# A nanobody against a cupin domain, one side chain at a time

The target is a cupin type-2 domain-containing protein from unclassified Candidatus Rokubacteria, or possibly one domain of it.

Target sequence: MKWQVGQVLKSIEHRGGRVSLHFRHRDLEVMVVEVEGGSSLVDPSLWGRSSWHLVLQGQAAFHLGNTRWELLPEESVTVDSSTPYTIVNLSPERLRLLSIVRGGSPEVEGR

The binder is a 116-residue nanobody that starts as: QVQLVESGGGLVRTGGSLRLSCAASGSLFGDHYLKWYRQAPGLQREWIATILQDGKTYYASSVEGRFTGSRENEETVYLYLNNLEPEDTAVYYCEVFFPFTAESYWGQGTQVTVSS

In silico complex, binder last:
Amino acid sequence: MKWQVGQVLKSIEHRGGRVSLHFRHRDLEVMVVEVEGGSSLVDPSLWGRSSWHLVLQGQAAFHLGNTRWELLPEESVTVDSSTPYTIVNLSPERLRLLSIVRGGSPEVEGR
Amino acid sequence: QVQLVESGGGLVRTGGSLRLSCAASGSLFGDHYLKWYRQAPGLQREWIATILQDGKTYYASSVEGRFTGSRENEETVYLYLNNLEPEDTAVYYCEVFFPFTAESYWGQGTQVTVSS
Repeated sequence: MKWQVGQVLKSIEHRGGRVSLHFRHRDLEVMVVEVEGGSSLVDPSLWGRSSWHLVLQGQAAFHLGNTRWELLPEESVTVDSSTPYTIVNLSPERLRLLSIVRGGSPEVEGR
Repeated sequence: QVQLVESGGGLVRTGGSLRLSCAASGSLFGDHYLKWYRQAPGLQREWIATILQDGKTYYASSVEGRFTGSRENEETVYLYLNNLEPEDTAVYYCEVFFPFTAESYWGQGTQVTVSS
């Protein structure tokens, strides 16, 4: 099955950013996370699930508990389901992440 | 819990320079970001600089090369505005963002006016 550019299952606007769901199968979700230049994204609905985030564009700081990691394009981070996190865009351009999220799923409700 | 006070604004001629300061009157313990924004009349607030706790700085493209941020200490940062132009006229704000609690605190702003 082919998915065209700009096709999303749903999109959620947040202060300073946007989370777009591109693909869902069982407990696996594939998202694009966008954060405006200099802004931060706080989305508690992403917490409580394991995730992996790859920087497609921009420069990010991920705050995972007491740990801070700066990520450049093509760099990635894994977040455990038990760890709350905040994403800060350190760059002037829009930050774009490919995010894969699984487990702990209220998406079971979607049936 | 945290109060921020900006100062150093004023009236300057085109090509002039100013130093803005942002001073916290509360505790800034833990990870935090000090950021500068500006807002011209009738426009949205625009991010212009981020100053990390270690002094590393990031800038919006509109001001890079003309504006320089620096950290004096844990509670005070500066923004040096150089080669000012009339379009730099705005109220300049600082914000502190605490990523652990996801909380922001804002100052009341300081006016910068650049005359032709």

The site spans strands carrying target H63, R68, E70, T86 and V88, and loops that include target G38, S40, V42 and L90. Numbering is sequential along each chain, with no antibody scheme, and residues belong to the binder unless marked as the target's.

All structures and outcomes here come from computation, with nothing measured at the bench. Each round makes one substitution in the parent sequence, the best design so far.

## CDR1 and CDR3 around target H63 and S40

Round 1 tries Y33F in CDR1. Y33 hydrogen-bonds to target H63 and R68 and rests against target H63 and V88. When the substitution enters the parent sequence, predicted binding declines sharply. The variant has no reliable placement on the target. Only a hydroxyl is removed, so its hydrogen bonds probably matter.

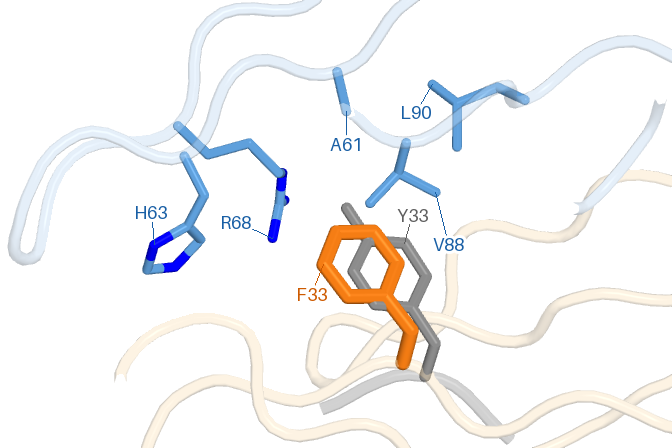
Y33F beside target H63, R68 and V88, with the old side chain gray, the new one orange and target residues blue. The close-ups each come from a single predicted structure, whose polar contacts are dashed; the discussion ignores those that don't recur across predictions.

Round 2 tests P99H in CDR3, where proline lies against target H63 and T86 and makes a backbone hydrogen bond to the latter. Applied to the parent sequence, P99H is predicted to disfavor binding. Histidine's contacts are uncertain; the loop may need proline's restricted backbone.

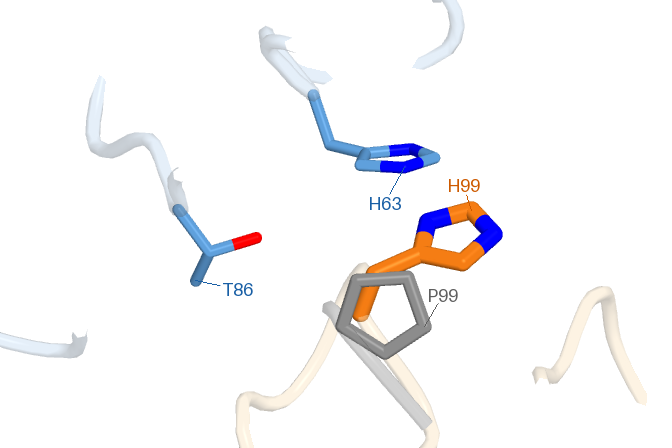
P99H beside target H63 and T86.

In round 3, P99Q changes the same proline. What follows for modelled binding is severe impairment, with no dependable pose. Two different replacements now suggest that proline's compact, rigid ring suits this spot.

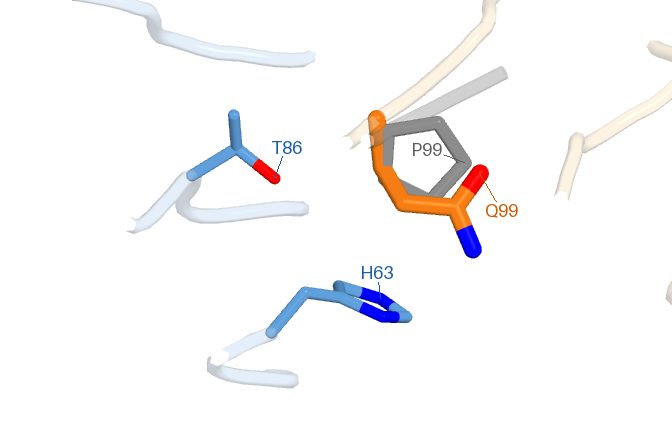
P99Q beside target H63 and T86.

Round 4 brings K35Y to CDR1. K35 hydrogen-bonds to target S40 and the backbone of target G38. I'd call it a predicted loser for binding. The bound arrangement is unresolved, but a stiff ring plausibly cannot reach where lysine's flexible chain puts its amine.

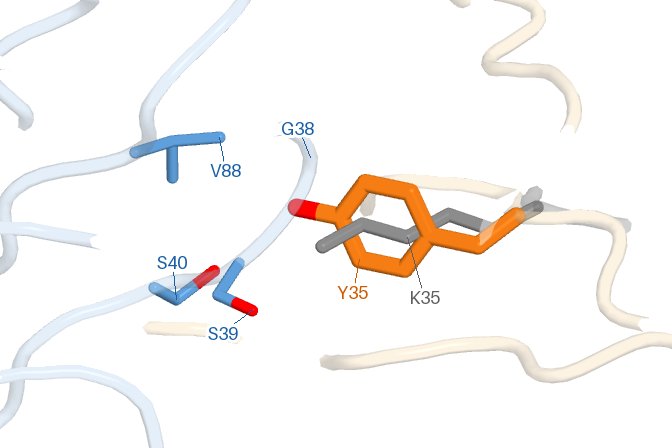
K35Y, overlaid on the parent's pose, near target G38 and S40.

Round 5 makes F97G in CDR3, where the ring sits against target S40, T86 and V88. The variant's computed engagement likely fades greatly, and no trustworthy pose emerges. Glycine presumably both removes packing and loosens the backbone.

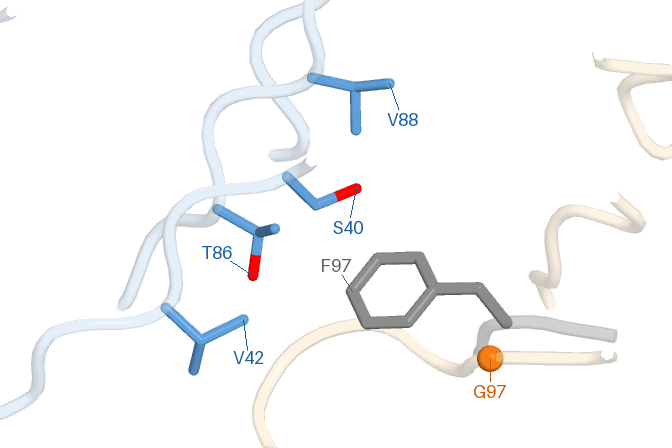
F97G near target S40, T86 and V88.

## Around target R68

Round 6 tries L52Q in CDR2, where leucine only grazes target R68, E70 and L90. It seems that the variant binds more strongly than the parent sequence in the prediction, and it is carried forward. Q52 hydrogen-bonds to target R68, while Y33 gains packing against target L90. An amide that accepts a hydrogen bond probably suits arginine better than a hydrocarbon does.

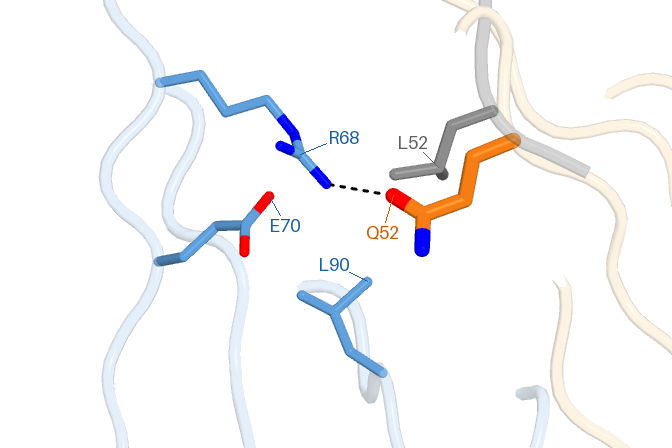
L52Q near target R68, E70 and L90.

Round 7 tests Y33K, replacing the tyrosine that now touches target H63, R68, V88 and L90. When it is introduced, predicted binding declines steeply. No pose is reliable. Lysine gives up the ring, and its charge may be unwelcome beside target R68.

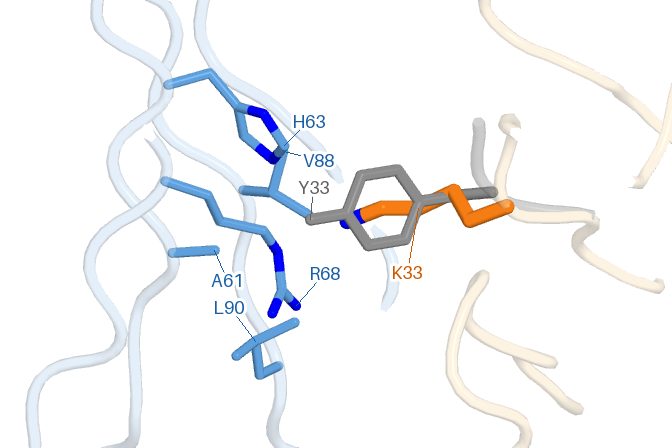
Y33K, overlaid on the parent's pose, near target H63, R68 and V88.

Round 8 offers those same neighbors a larger ring, Y33W. Applied to the parent sequence, it strongly disfavors modelled binding, leaving the contacts uncertain. Aromatic character alone appears insufficient: tryptophan is bulkier and cannot reproduce the geometry of tyrosine's hydroxyl.

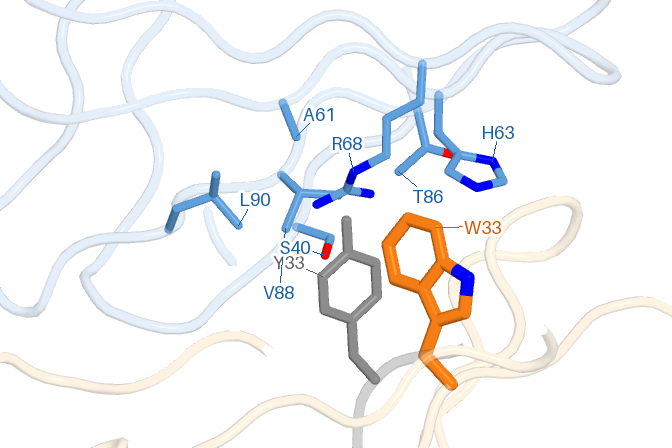
Y33W near target H63, R68, V88 and L90.

## CDR3 along target T86 and G65

Round 9 changes the binder by F97P, at a ring currently contacting target S40 and T86. The expected result for binding is heavy impairment. No credible placement emerges. Proline sacrifices aromatic surface and may also distort the base of the loop.

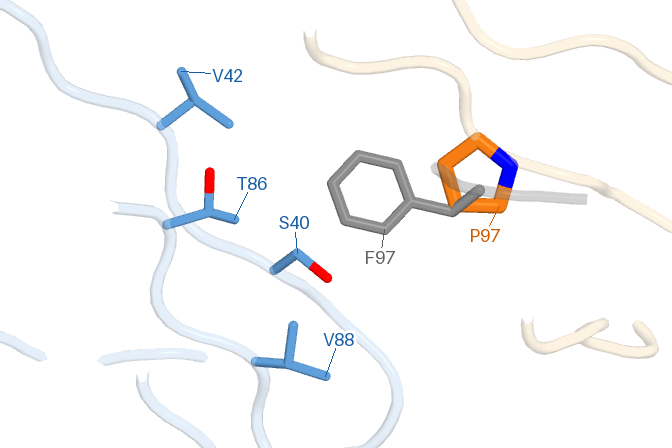
F97P, overlaid on the parent's pose, near target S40 and T86.

Round 10 makes F100N, where phenylalanine leans on target G65. I'd call it a predicted winner for binding, and it joins L52Q in the parent sequence. N100 only brushes target H63, G65 and N66, so contacts don't explain the gain. A smaller polar residue may simply sit more comfortably here.

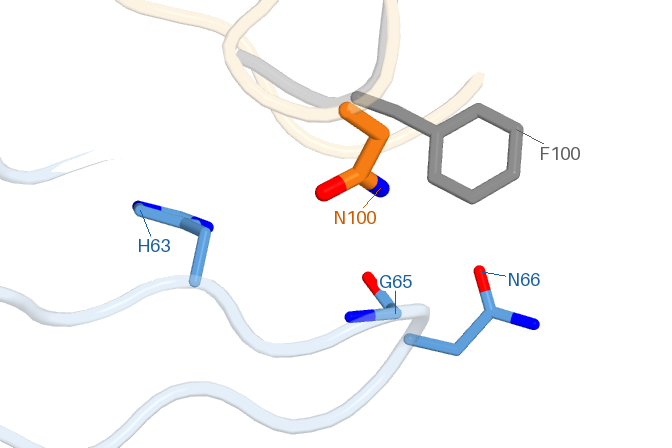
F100N near target H63, G65 and N66.

Round 11 tries F97M. In this parent, F97 lies against target S40, V42 and T86. The variant's modelled engagement likely fades. M97 makes only glancing contact with target S40 and V88. It costs less than glycine or proline, suggesting that a flexible hydrophobic chain partly stands in for the ring.

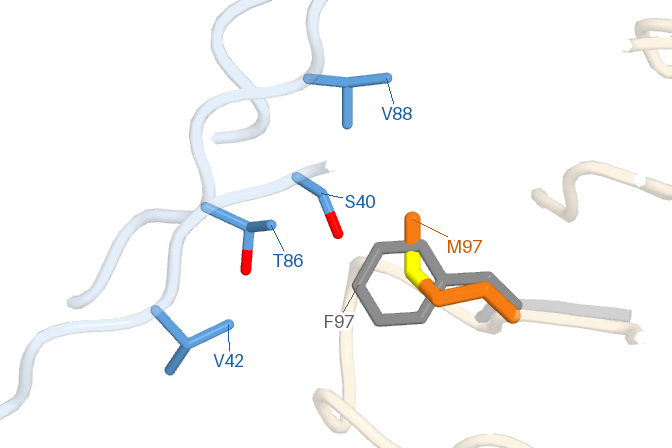
F97M near target S40, V42, T86 and V88.

## Target R68, E70 and the V42 loop

Round 12 tests Q52F, replacing the glutamine hydrogen-bonded to target R68. By prediction, the variant seems to bind far less strongly than the parent sequence. F52 loses that bond and rests on target L90. Elsewhere, K35 gains packing with target G38, Y58 with target P92, and E95 forms a salt bridge with target R15. These additions apparently cannot make up for a polar partner at target R68, which leucine also lacks.

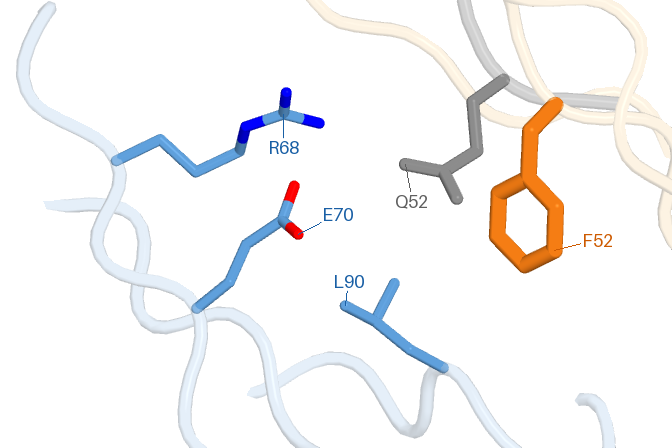
Q52F near target R68, E70 and L90.

Round 13 makes A102V in CDR3, where alanine touches target V42. When it is introduced, predicted binding holds steady, and the parent keeps alanine. Valine touches the same residue. D31 gains a hydrogen bond to target H63 while K35 loses its bond to target S40, perhaps an even trade.

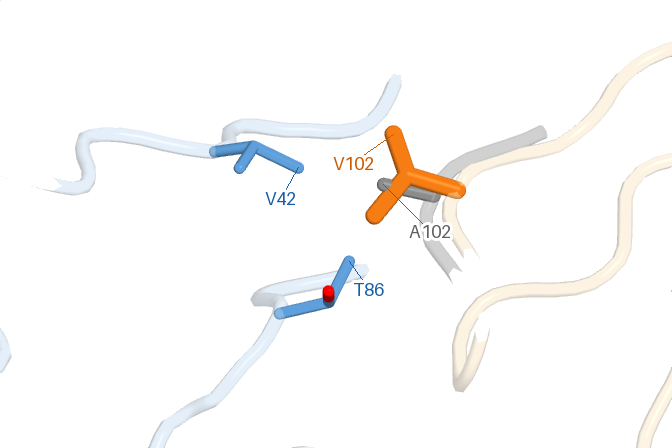
A102V near target V42 and T86.

Round 14 tries K56R in CDR2, where lysine forms a salt bridge with target E70. Applied to the parent sequence, it favors computed binding and is kept. R56 retains the bridge, though it lies near the like charge of target R68. D31 gains a hydrogen bond to target H63, Y58 gains packing against target P92, and K35 loses its bond to target S40. The benefit may come from arginine's broader charged group or from these shifts elsewhere.

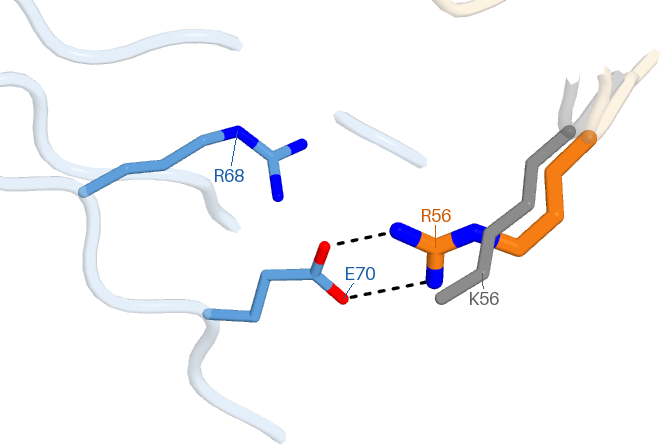
K56R near target R68 and E70.

## CDR1 and CDR2, including the contacts with target L90

Round 15 changes the binder by F29D, at a CDR1 position without a steady target contact. What follows for predicted binding is no net effect, so F29 stays. Aspartate finds no lasting partner either, which probably explains the indifference.

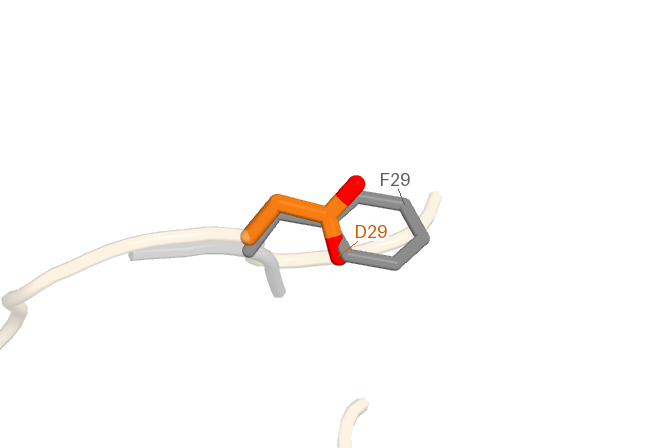
F29D, with no target residue close enough to draw.

Round 16 tests L34F. L34 lies between Y33 and K35 but has no consistent contact with the target. I'd call the substitution neutral for modelled binding, and it is not adopted. F34 has none either, and likely points away from the interface.

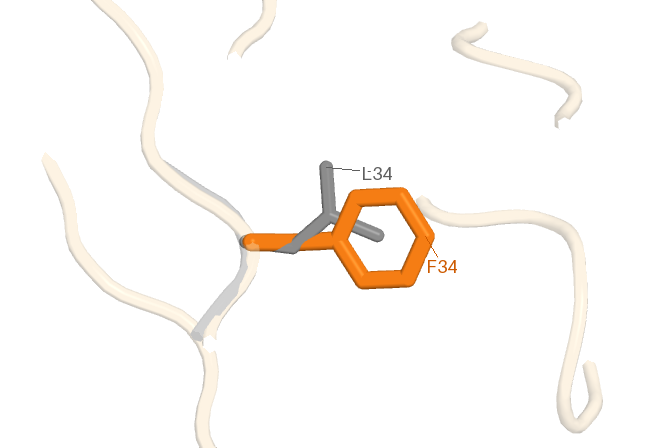
L34F, with no target residue within drawing range.

Round 17 makes Y58Q in CDR2. Y58 now hydrogen-bonds to the backbone of target N89 and lies across target L90, S91 and P92. The variant's computed engagement likely remains steady, and Y58 stays. Q58 keeps only the packing against target L90. The contacts don't explain this tolerance, unless the lost ones contribute little.

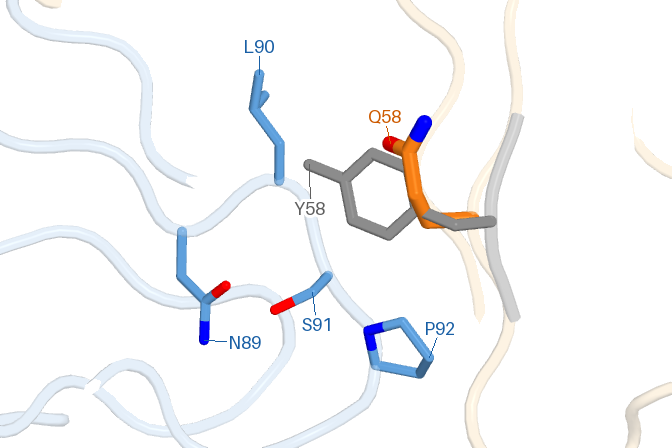
Y58Q near target N89, L90, S91 and P92.

Round 18 tries neighboring T57A, where threonine has no persistent target contact. It seems that the variant binds about as strongly as the parent sequence in the prediction, so T57 remains. Alanine is equally detached, suggesting that this side chain matters little to the interface.

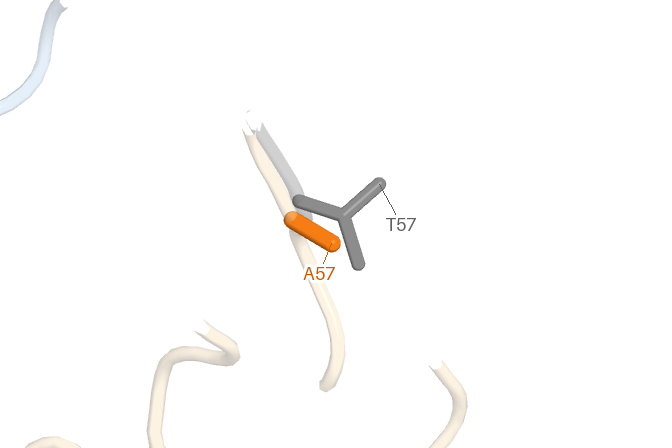
T57A, with no target residue near enough to show.

Round 19 repeats Y33F in the current parent, where Y33 hydrogen-bonds to target H63 and R68 and sits against target H63, V88 and L90. When it is introduced, predicted binding declines, and tyrosine stays. F33 preserves the packing but loses the hydrogen bonds, again pointing to the hydroxyl. The cost is smaller than in round 1, perhaps because the rest of the interface now holds the pose better.

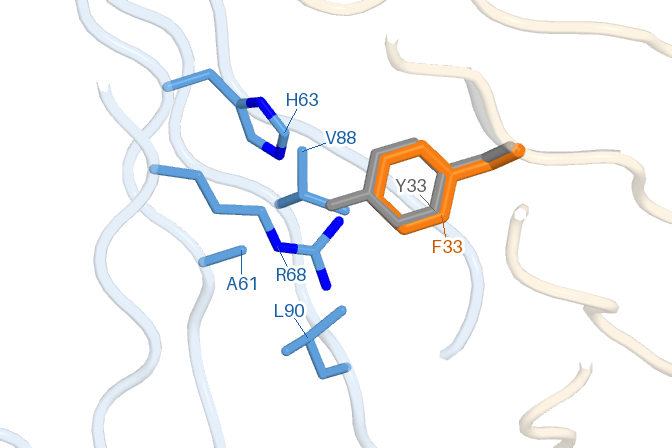
Y33F near target H63, R68, V88 and L90.

## The whole interface

The best design carries L52Q, F100N and K56R. It has a confidently modelled interface and is predicted to bind far better than the starting nanobody.

Its sequence is: QVQLVESGGGLVRTGGSLRLSCAASGSLFGDHYLKWYRQAPGLQREWIATIQQDGRTYYASSVEGRFTGSRENEETVYLYLNNLEPEDTAVYYCEVFFPNTAESYWGQGTQVTVSS

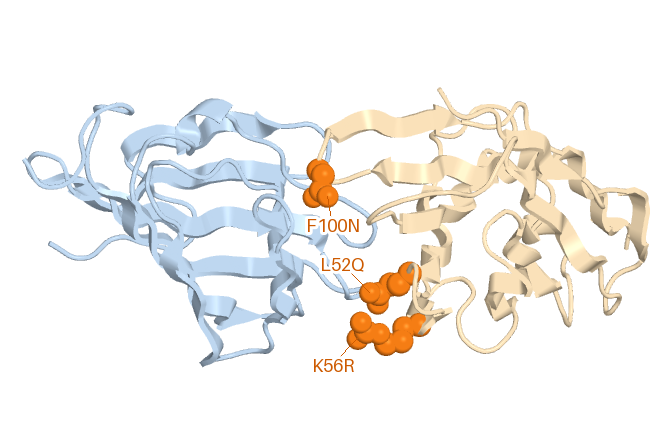
The final complex, with the target pale blue, the binder pale orange and side chains that differ from the start as orange spheres.

The predictions favor a core of tyrosine at 33, bonding to target H63 and R68, with phenylalanine at 97 and proline at 99 against target T86. They also prefer lysine to tyrosine at 35, by the backbone of target G38. Around this core they favor glutamine at 52 for target R68, arginine at 56 for target E70, and asparagine over phenylalanine at 100. The substitutions tried at 29, 34, 57, 58 and 102 make little predicted difference.

The same predictions advise against removing the hydroxyl or changing the ring at 33, giving up the ring at 97, replacing the proline at 99, or putting a hydrophobic side chain at 52, where target R68 appears to want a hydrogen-bonding partner.